# Nanobody design against a Solimonas DUF305 domain-containing protein

The binder covers a helical surface of a DUF305 domain-containing protein from Solimonas, where glutamine, glutamate and lysine side chains lie among leucines and an isoleucine. All structures and effects here are computed, from comparisons of predicted complexes, rather than measured.

Target sequence: MKRISMLLAATLCAFGAFAADPLAQAPDQEFFDKAAVAGMFEVQSSEIALQLGSDPAIKSFAQMMVTDHSAANAKLKSLALAKGVMLPTGLDKDHQAKLEKLKAAKPGKEFDETYADLMEDGHDDAVQLFEKASKKAKDKDVQKLAAETLPTLKHHSEKAEKLDKKRVAP

Starting nanobody: QVQLQESGGGLVQPGGSLRLSCAASGSVSGILQMGWYRQPPGKQREWVATIFISGNLIYADSVKGRFAISRDNAKNTVYLQMNDLKPEDTAVYYCNALTKDDESWGQGTQVTVSS

Folding the sequences together gives this model.
């Protein structure tokens, strides 16, 4: 009757296989994924605008984006680390395509309008994402992070709207 | 304040290569981007390449595929590898660094591409 002890060792291996830990998503994983990708895009697109932007208002906005989103990205990374959540390390296909579109825009009005459109759309999406997380995230620390970040995102969204190509053109 | 020192300029034949270096010192922790500009004889200074703190890279169209910007963070140094050099690449090359509050320039290094 010694197979029972050997079966317990085998069930240890079976528990490892059944744990589904590789398949289980951390609480709020979708928020972390979307916030991390959006934050990287905001920084990278705004870095390009610092160099290639023409209108002083575009460059001023881009400076604010690099500063504020780098700080926000660091906070998100710290929270993810504390929760054992893996973050994406690069842009997804859709954000990479937007970045390439921006890099390809003709310097001057075309570049500035492309950047402003991307910032308005990105911040509209970010406000919605963080607003939902501030109320409905499963983790209370995620709710707190989202609530604390939301005023900054709303401020950015208002400034991005003012940069819209209709207002840059006059 | 950030101080910048370029090196690596010189005389090279068409099709040749050079590697420029730019060492940053002083208040380097505030640097958001570093880049290269050049001033051809009798022309305005023009942008060449930029490396951002994120590692993102951008190039002027005239140098894409021939020039490569890179960074060594341990040395606070940025490089410009210039390959397949052409007579129109002849210029004084300037290193630039941007912080939140100001912009710093090196003294420049001469690159001459001559047959």
């Amino acid at each position: 009757m010694k197979r029972i002890s050997m079966l317990l060792a085998a069930t240890l291996c079976a528990f490892g296989a059944f744990a589904a830990d590789p398949l289980a998503q951390a609480p709020d994983q979708e928020f972390f994924d979307k916030a991390a990708v959006a934050g990287m895009f905001e920084v990278q697109s705004s870095e390009i605008a610092l160099q290639l932007g023409s209108d002083p208002a575009i460059k001023s906005f881009a400076q604010m984006m690099v500063t504020d989103h780098s700080a926000a990205n660091a906070k998100l990374k710290s929270l993810a680390l504390a929760k054992g959540v893996m973050l994406p390390t690069g842009l997804d296909k859709d954000h990479q395509a937007k970045l390439e579109k921006l890099k390809a825009a003709k310097p001057g009005k075309e570049f500035d309008e492309t950047y402003a459109d991307l910032m308005e759309d990105g911040h509209d999406d970010a406000v919605q994402l963080f607003e939902k997380a501030s109320k409905k995230a499963k983790d209370k620390d995620v709710q707190k992070l989202a609530a604390e970040t939301l005023p900054t995102l709303k401020h950015h969204s208002e400034k991005a709207e003012k940069l819209d190509k209709k207002r840059v053109a006059p | 304040q950030v101080q910048l020192q370029e090196s690596g300029g010189g005389l090279v034949q068409p099709g040749g290569s050079l590697r420029l270096s730019c060492a940053a010192s002083g208040s380097v922790s505030g640097i958001l981007q570093m880049g290269w500009y050049r001033q051809p004889p009798g022309k305005q200074r023009e942008w060449v390449a930029t490396i951002f703190i994120s590692g993102n890279l951008i190039y002027a169209d005239s140098v894409k595929g021939r020039f490569a910007i890179s960074r060594d963070n341990a040395k606070n140094t940025v490089y410009l590898q210039m390959n397949d050099l052409k007579p129109e690449d002849t210029a004084v090359y300037y290193c630039n660094a941007l912080t939140k509050d100001d912009e710093s320039w090196g003294q420049g290094t001469q690159v001459t591409v001559s047959s």

Numbering is sequential along each chain, with no antibody scheme. In the starting model, binder Gln33, Tyr37 and Thr50 hydrogen-bond to target Gln51, and binder Trp47 rests against target Gln51 and Leu52. The binder's CDR2 loop extends the interface to target Gln44, Glu47 and Lys103.

Every change is in the binder. Each variant is built on and compared with the reference, the best design so far.

## 1. p.Phe52Leu and p.Ile58Ala

Together, p.Phe52Leu and p.Ile58Ala in CDR2 are predicted to be harmful. In the reference, Phe52 lies against target Glu47, and Ile58 against target Gln51 and Leu52. The variant has no reliable binding pose, perhaps because both replacements offer less nonpolar surface.

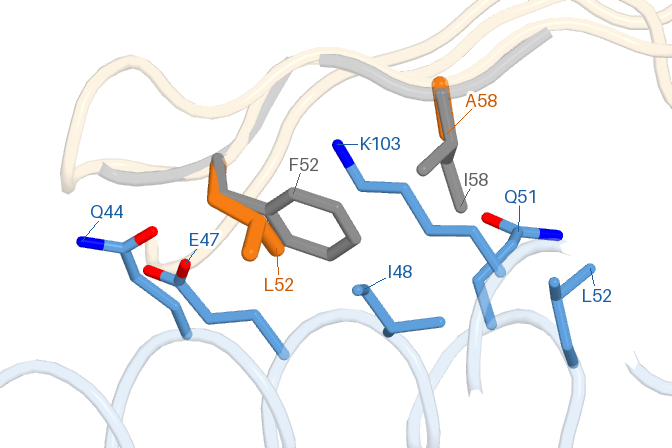
Changes p.Phe52Leu and p.Ile58Ala overlaid on the reference pose near target Glu47, Gln51 and Leu52, with old side chains gray, new ones orange and target residues blue. In every panel, a dashed line is a polar contact in that particular model; the text follows the consensus of the predictions, so the two can differ.

## 2. p.Asn56Lys and p.Ile58Val

The CDR2 pair p.Asn56Lys and p.Ile58Val is predicted to destabilize the complex. Asn56 hydrogen-bonds to target Lys103 and the backbone of target Gln44. Lysine would bring like charges together, while valine shortens the side chain covering target Leu52. Either could explain why the placement becomes uncertain.

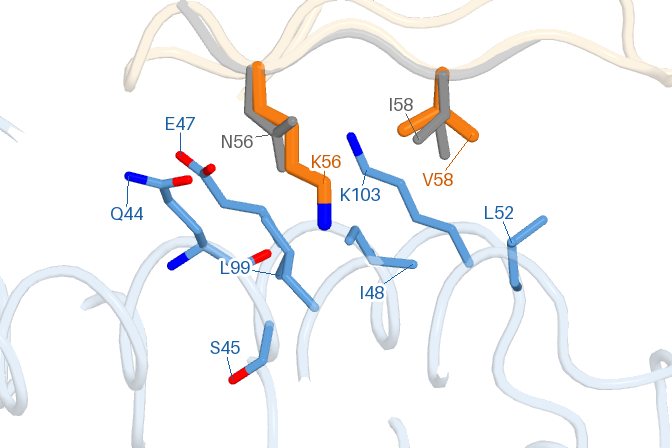
Changes p.Asn56Lys and p.Ile58Val overlaid near target Gln44, Leu52 and Lys103.

## 3. p.Ser54Asp

On its own, p.Ser54Asp in CDR2 is predicted to be harmful. Ser54 hydrogen-bonds to target Glu47 through both its backbone and its hydroxyl. Aspartate probably repels that carboxylate and cannot replace the hydroxyl as a donor, and the model no longer settles on a pose.

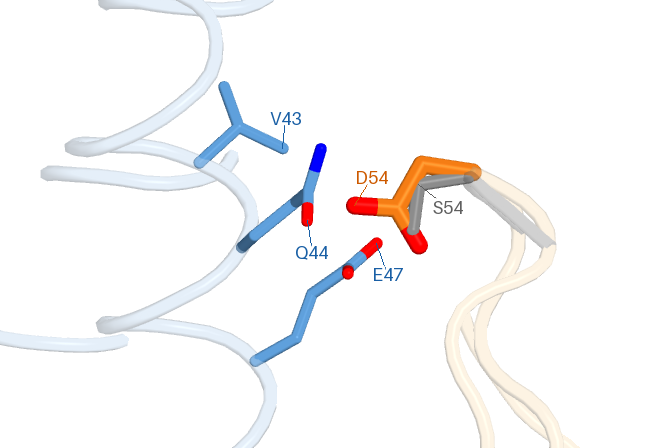
Change p.Ser54Asp overlaid near target Val43, Gln44 and Glu47.

## 4. p.Phe52Trp and p.Ser54Ile

Combining p.Phe52Trp with p.Ser54Ile is predicted to destabilize the complex. Both CDR2 positions face target Glu47. Tryptophan needs more room than phenylalanine, and isoleucine lacks serine's hydrogen-bonding hydroxyl. No dependable pose emerges to show which matters more.

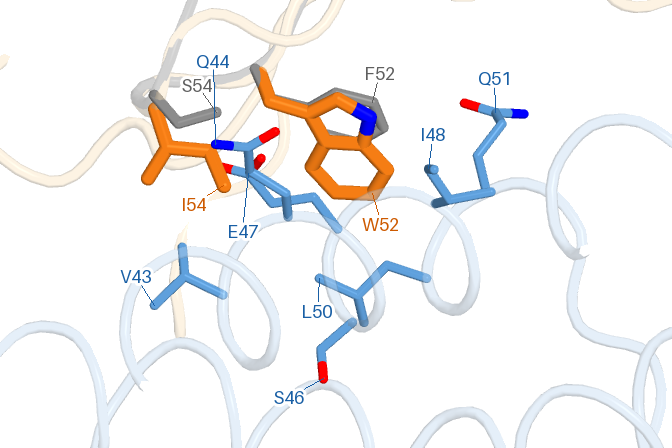
Changes p.Phe52Trp and p.Ser54Ile overlaid near target Glu47, Ile48 and Gln51.

## 5. p.Gln33Leu and p.Ile58Ala

With p.Gln33Leu in CDR1 and p.Ile58Ala in CDR2, the predicted effect is harmful. Leucine cannot reproduce the hydrogen bond from Gln33 to target Gln51, and alanine is probably too short to cover target Gln51 and Leu52. The binder's position becomes unclear.

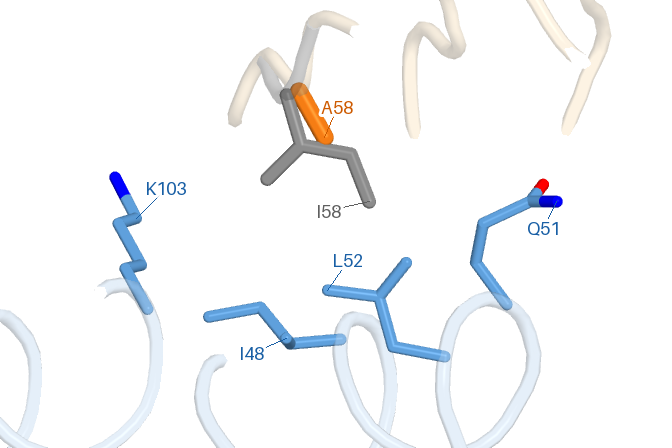
Change p.Ile58Ala overlaid near target Ile48, Gln51 and Leu52.

## 6. p.Ile53Val and p.Leu57Gln

The CDR2 changes p.Ile53Val and p.Leu57Gln are predicted to be harmless, with no clear gain. Before and after, position 53 only grazes target Glu47 and position 57 only grazes target Lys103. Such marginal contact likely explains the tolerance. The changes are not kept.

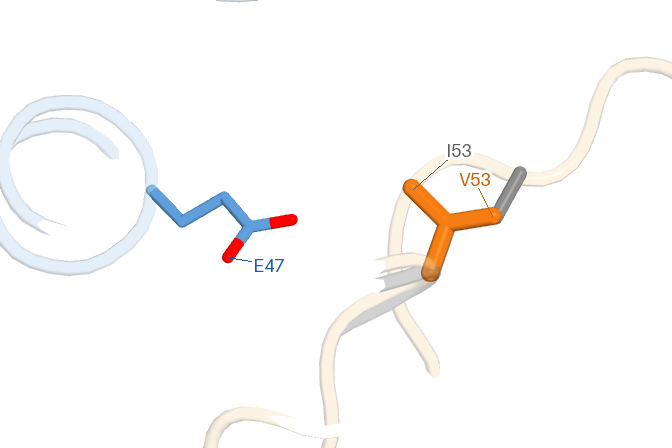
Change p.Ile53Val beside target Glu47.

## 7. p.Phe52Tyr and p.Ile58Leu

Introducing p.Phe52Tyr and p.Ile58Leu into CDR2 is predicted to be harmful. Tyrosine adds a hydroxyl to the ring lying on target Glu47, and leucine moves a branch in the side chain lying on target Gln51 and Leu52. Even these conservative changes leave the pose unresolved, suggesting that at least one site needs a precise shape.

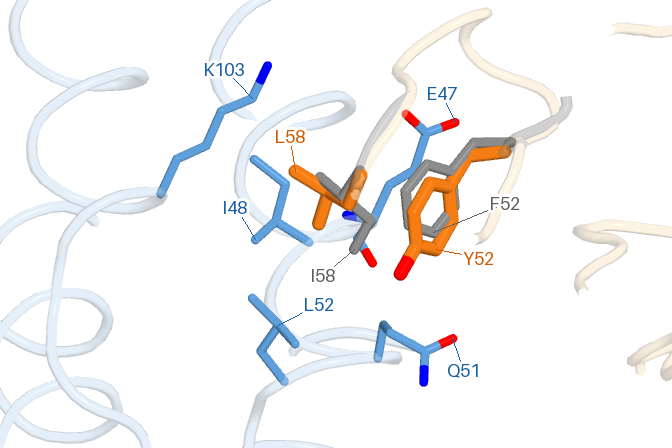
Changes p.Phe52Tyr and p.Ile58Leu overlaid near target Glu47, Gln51 and Leu52.

## 8. p.Asn56Leu and p.Lys100Tyr

Together, p.Asn56Leu in CDR2 and p.Lys100Tyr in CDR3 are predicted to stabilize the complex. Position 56 trades its hydrogen bonds with target Gln44 and Lys103 for packing against target Gln44 and Ile48. Tyr100 lies against target Gln63, which lysine only brushed.

Exposed hydrogen bonds compete with water, so burying nonpolar surface may be worth more here, though neither change is isolated. This variant becomes the reference.

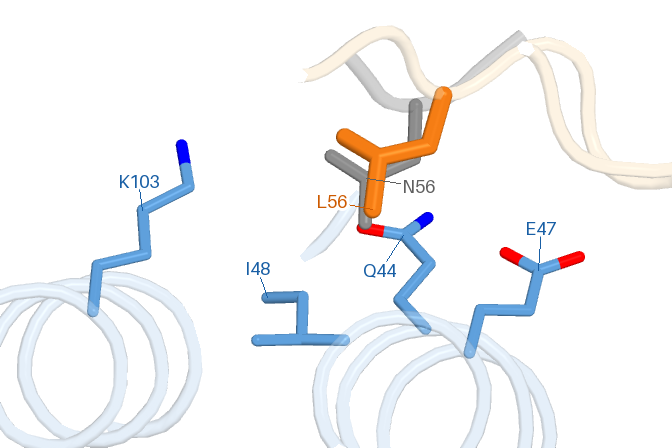
Change p.Asn56Leu beside target Gln44, Ile48 and Lys103.

## 9. p.Phe52Asn and p.Ile58Arg

The CDR2 pair p.Phe52Asn and p.Ile58Arg is predicted to be very harmful. Phe52 now covers target Glu47 and Gln51, next to Ile58 on target Gln51 and Leu52. A small amide and a long charged side chain probably dismantle this nonpolar patch, and no convincing pose remains.

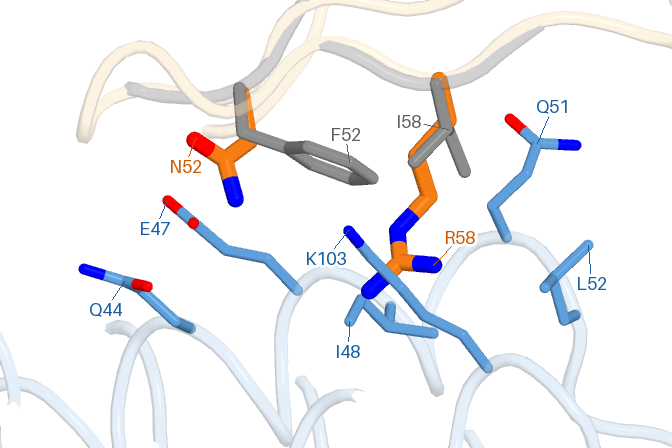
Changes p.Phe52Asn and p.Ile58Arg overlaid near target Glu47, Gln51 and Leu52.

## 10. p.Phe52Leu and p.Thr99Val

Pairing p.Phe52Leu in CDR2 with p.Thr99Val in CDR3 is predicted to destabilize the complex severely. The variant cannot be placed reliably. Thr99 hardly reaches target Gln63, so losing the flat ring over target Glu47 and Gln51 is the likelier cause, although an effect on CDR3 shape is possible.

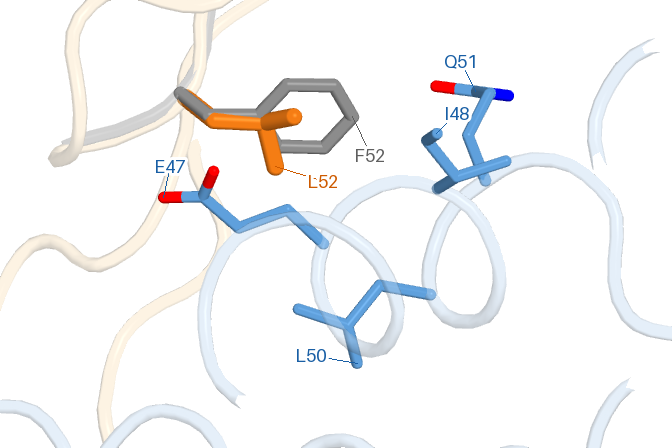
Change p.Phe52Leu overlaid near target Glu47, Ile48 and Gln51.

## 11. p.Ser54Lys and p.Leu98Ile

For p.Ser54Lys in CDR2 with p.Leu98Ile in CDR3, the prediction is strongly harmful. Lysine complements the charge of target Glu47 but may be too long to mimic serine's close hydrogen bonding. Isoleucine also reshapes the side chain resting on target Leu50. The pose becomes uncertain, and the two effects cannot be separated.

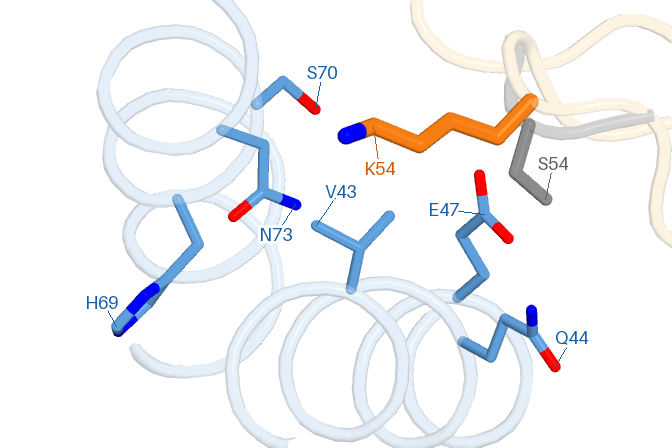
Change p.Ser54Lys overlaid near target Val43, Gln44 and Glu47.

## 12. p.Gln33Leu and p.Leu56Asn

Making p.Gln33Leu in CDR1 and p.Leu56Asn in CDR2 is predicted to be harmful. Gln33 only skims target Leu50 and Gln51 in this reference, and leucine makes no lasting contact. Asn56 recovers its bond to the target Gln44 backbone but gives up leucine's packing on target Gln44 and Ile48.

Binder Phe52 gains contact with target Ile48, evidently without making up the loss. The result fits a preference for leucine at 56, but does not isolate it.

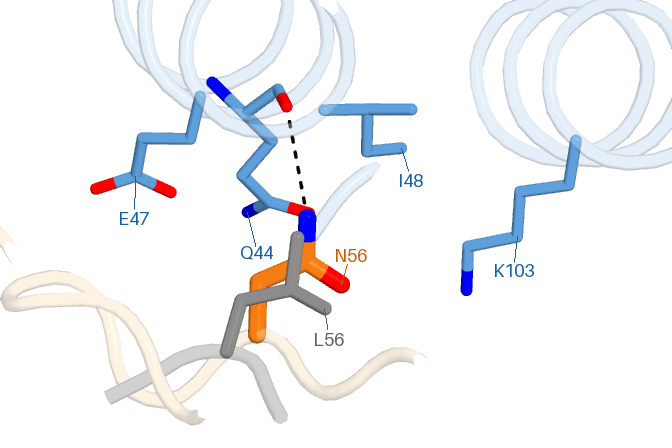
Change p.Leu56Asn beside target Gln44, Ile48 and Lys103.

## 13. p.Val28Thr and p.Ile53Ala

The combination of p.Val28Thr in CDR1 and p.Ile53Ala in CDR2 is predicted to be helpful. Neither residue at 28 contacts the target consistently. Ile53 grazes target Glu47 and Val66, whereas alanine grazes only Glu47.

Neighboring binder Phe52 gains packing on target Ile48, but it also does so in variant 12, so the contacts do not fully explain the gain. Both changes enter the reference.

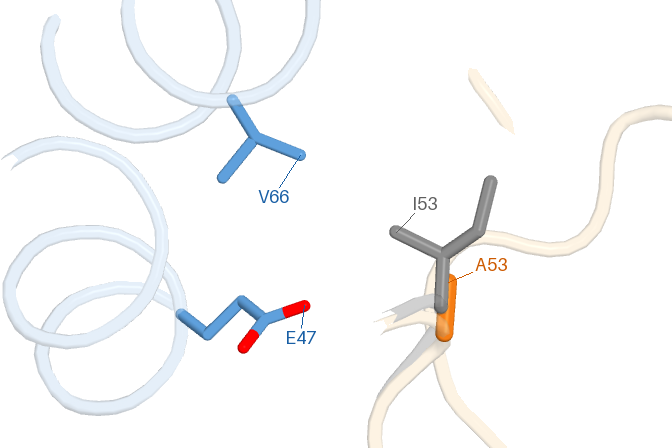
Change p.Ile53Ala beside target Glu47 and Val66.

## 14. p.Phe52Trp

Alone, p.Phe52Trp in CDR2 is predicted to destabilize the complex greatly. Phe52 fits against target Glu47, Ile48 and Gln51, and the larger indole yields no trustworthy pose. Being aromatic is therefore not enough: the site appears matched to the size and shape of a phenyl ring.

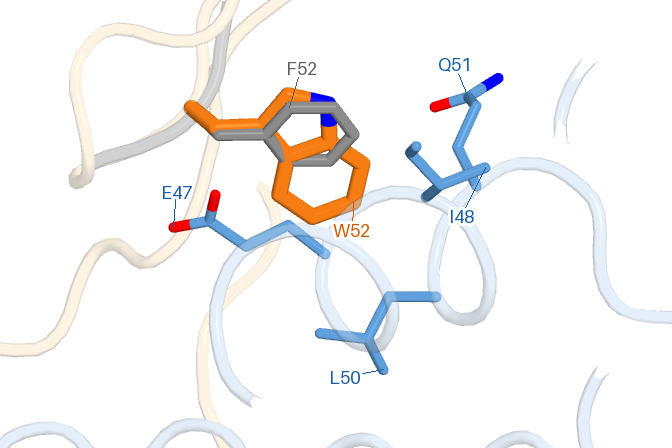
Change p.Phe52Trp beside target Glu47, Ile48 and Gln51.

## 15. p.Ser54Arg and p.Tyr100Leu

Together, p.Ser54Arg in CDR2 and p.Tyr100Leu in CDR3 are predicted to be highly harmful. Ser54 bonds to target Glu47, and the Tyr100 backbone bonds to target Gln63. Leucine could in principle keep a backbone bond, but the binder's placement is now in doubt. As with lysine, a positive charge at 54 may not compensate for the added bulk.

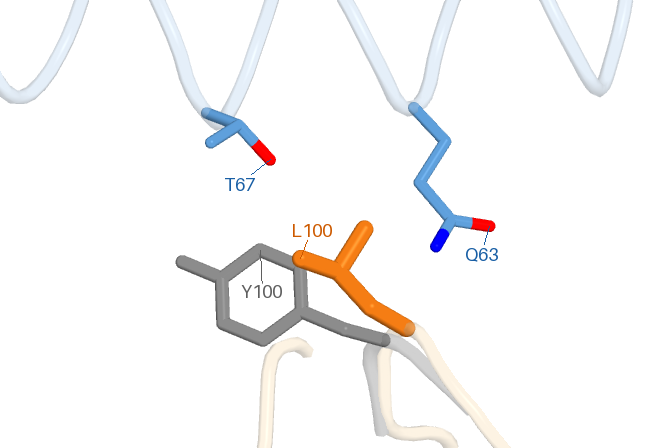
Change p.Tyr100Leu overlaid near target Gln63 and Thr67.

## 16. p.Gln33Tyr

The single CDR1 change p.Gln33Tyr is predicted to stabilize the complex. Gln33 hydrogen-bonds to target Gln51 in this reference, whereas tyrosine packs against both target Leu50 and Gln51. Adjacent binder Leu32 also comes to rest on target Leu50.

The broad ring probably covers surface that leucine fails to hold in variant 12, and binder Tyr37 and Thr50 still supply polar partners for target Gln51. This variant becomes the reference.

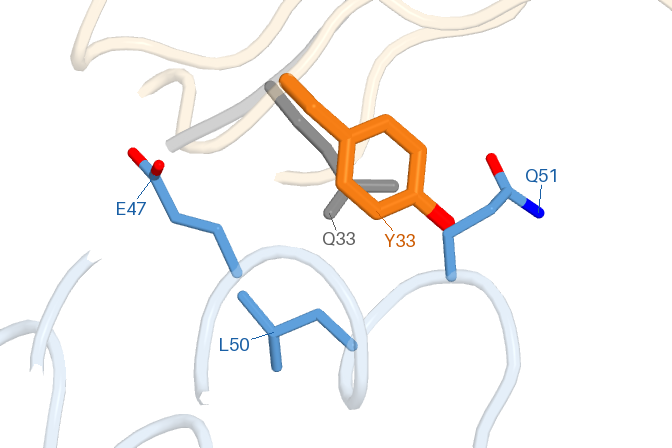
Change p.Gln33Tyr beside target Glu47, Leu50 and Gln51.

## 17. p.Tyr33Asn and p.Ile58Arg

With p.Tyr33Asn in CDR1 and p.Ile58Arg in CDR2, the complex is predicted to be much less stable. Asparagine removes the ring over target Leu50 and Gln51, while arginine introduces charge where Ile58 meets target Gln51 and Leu52. Losing packing on both sides of target Gln51 plausibly explains the lack of a settled pose.

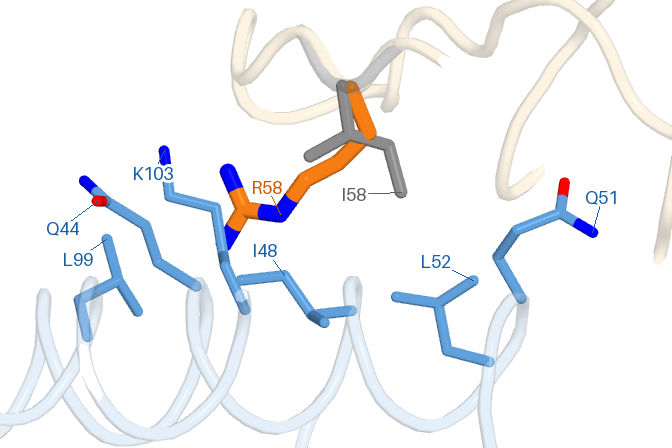
Change p.Ile58Arg overlaid near target Ile48, Gln51 and Leu52.

## 18. p.Phe52Asn and p.Leu98Glu

Combining p.Phe52Asn in CDR2 with p.Leu98Glu in CDR3 is predicted to be very harmful. Asparagine is unlikely to cover target Glu47, Ile48 and Gln51 as the ring does, and glutamate is a poor partner for target Leu50, which Leu98 rests on. No reliable pose is found.

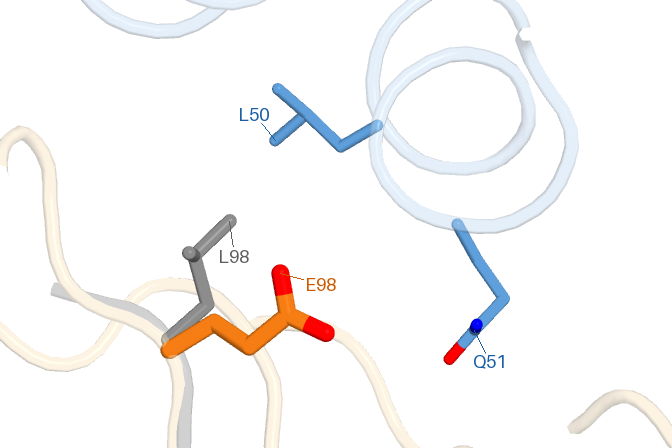
Change p.Leu98Glu overlaid near target Leu50 and Gln51.

## The resulting design

The best design overall is variant 16, carrying p.Val28Thr, p.Gln33Tyr, p.Ile53Ala, p.Asn56Leu and p.Lys100Tyr. Its interface is modelled with confidence, and its complex is predicted to be far more stable than the starting one.

Final nanobody: QVQLQESGGGLVQPGGSLRLSCAASGSTSGILYMGWYRQPPGKQREWVATIFASGLLIYADSVKGRFAISRDNAKNTVYLQMNDLKPEDTAVYYCNALTYDDESWGQGTQVTVSS

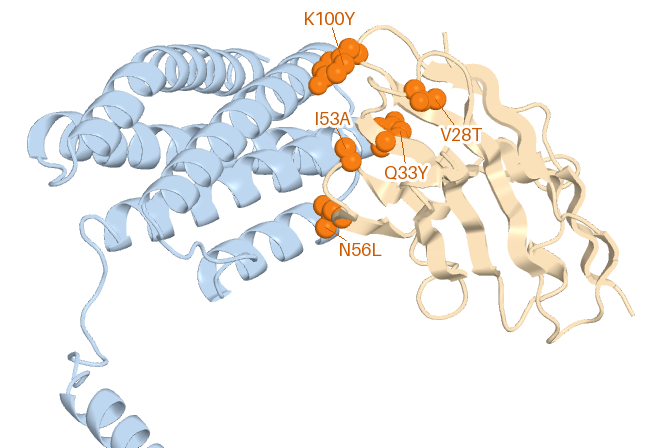
The whole final complex, with the target pale blue, the binder pale orange and side chains that differ from the start as orange spheres.

## What this target wants from a binder

The predictions favor surrounding target Gln51 with both polar and nonpolar partners. Binder Tyr37, Trp47 and Thr50, all unvaried, hydrogen-bond to it, while Tyr33, Phe52 and Ile58 pack around it.

In the binder's CDR2, they favor phenylalanine at 52 and a small hydrogen-bond donor, serine, at 54 facing target Glu47. Nonpolar side chains appear to suit the neighboring surface: Leu56 on target Ile48 and Ile58 on target Leu52. Every variant replacing Phe52, Ser54 or Ile58 fares worse, although only p.Phe52Trp and p.Ser54Asp are tested alone.

Target Leu50 appears to want nonpolar cover from binder Leu32, Leu98 and Tyr33, the last being the only gain traced to a single change. Binder Tyr100 extends the interface to target Gln63 and Thr67. Binder positions 28, 53 and 57 have little or no contact and tolerate the changes tried.

The predictions argue against resizing the ring at binder position 52, adding bulk or charge at 54, and putting small or charged side chains into the packing at 58 or charge at 98.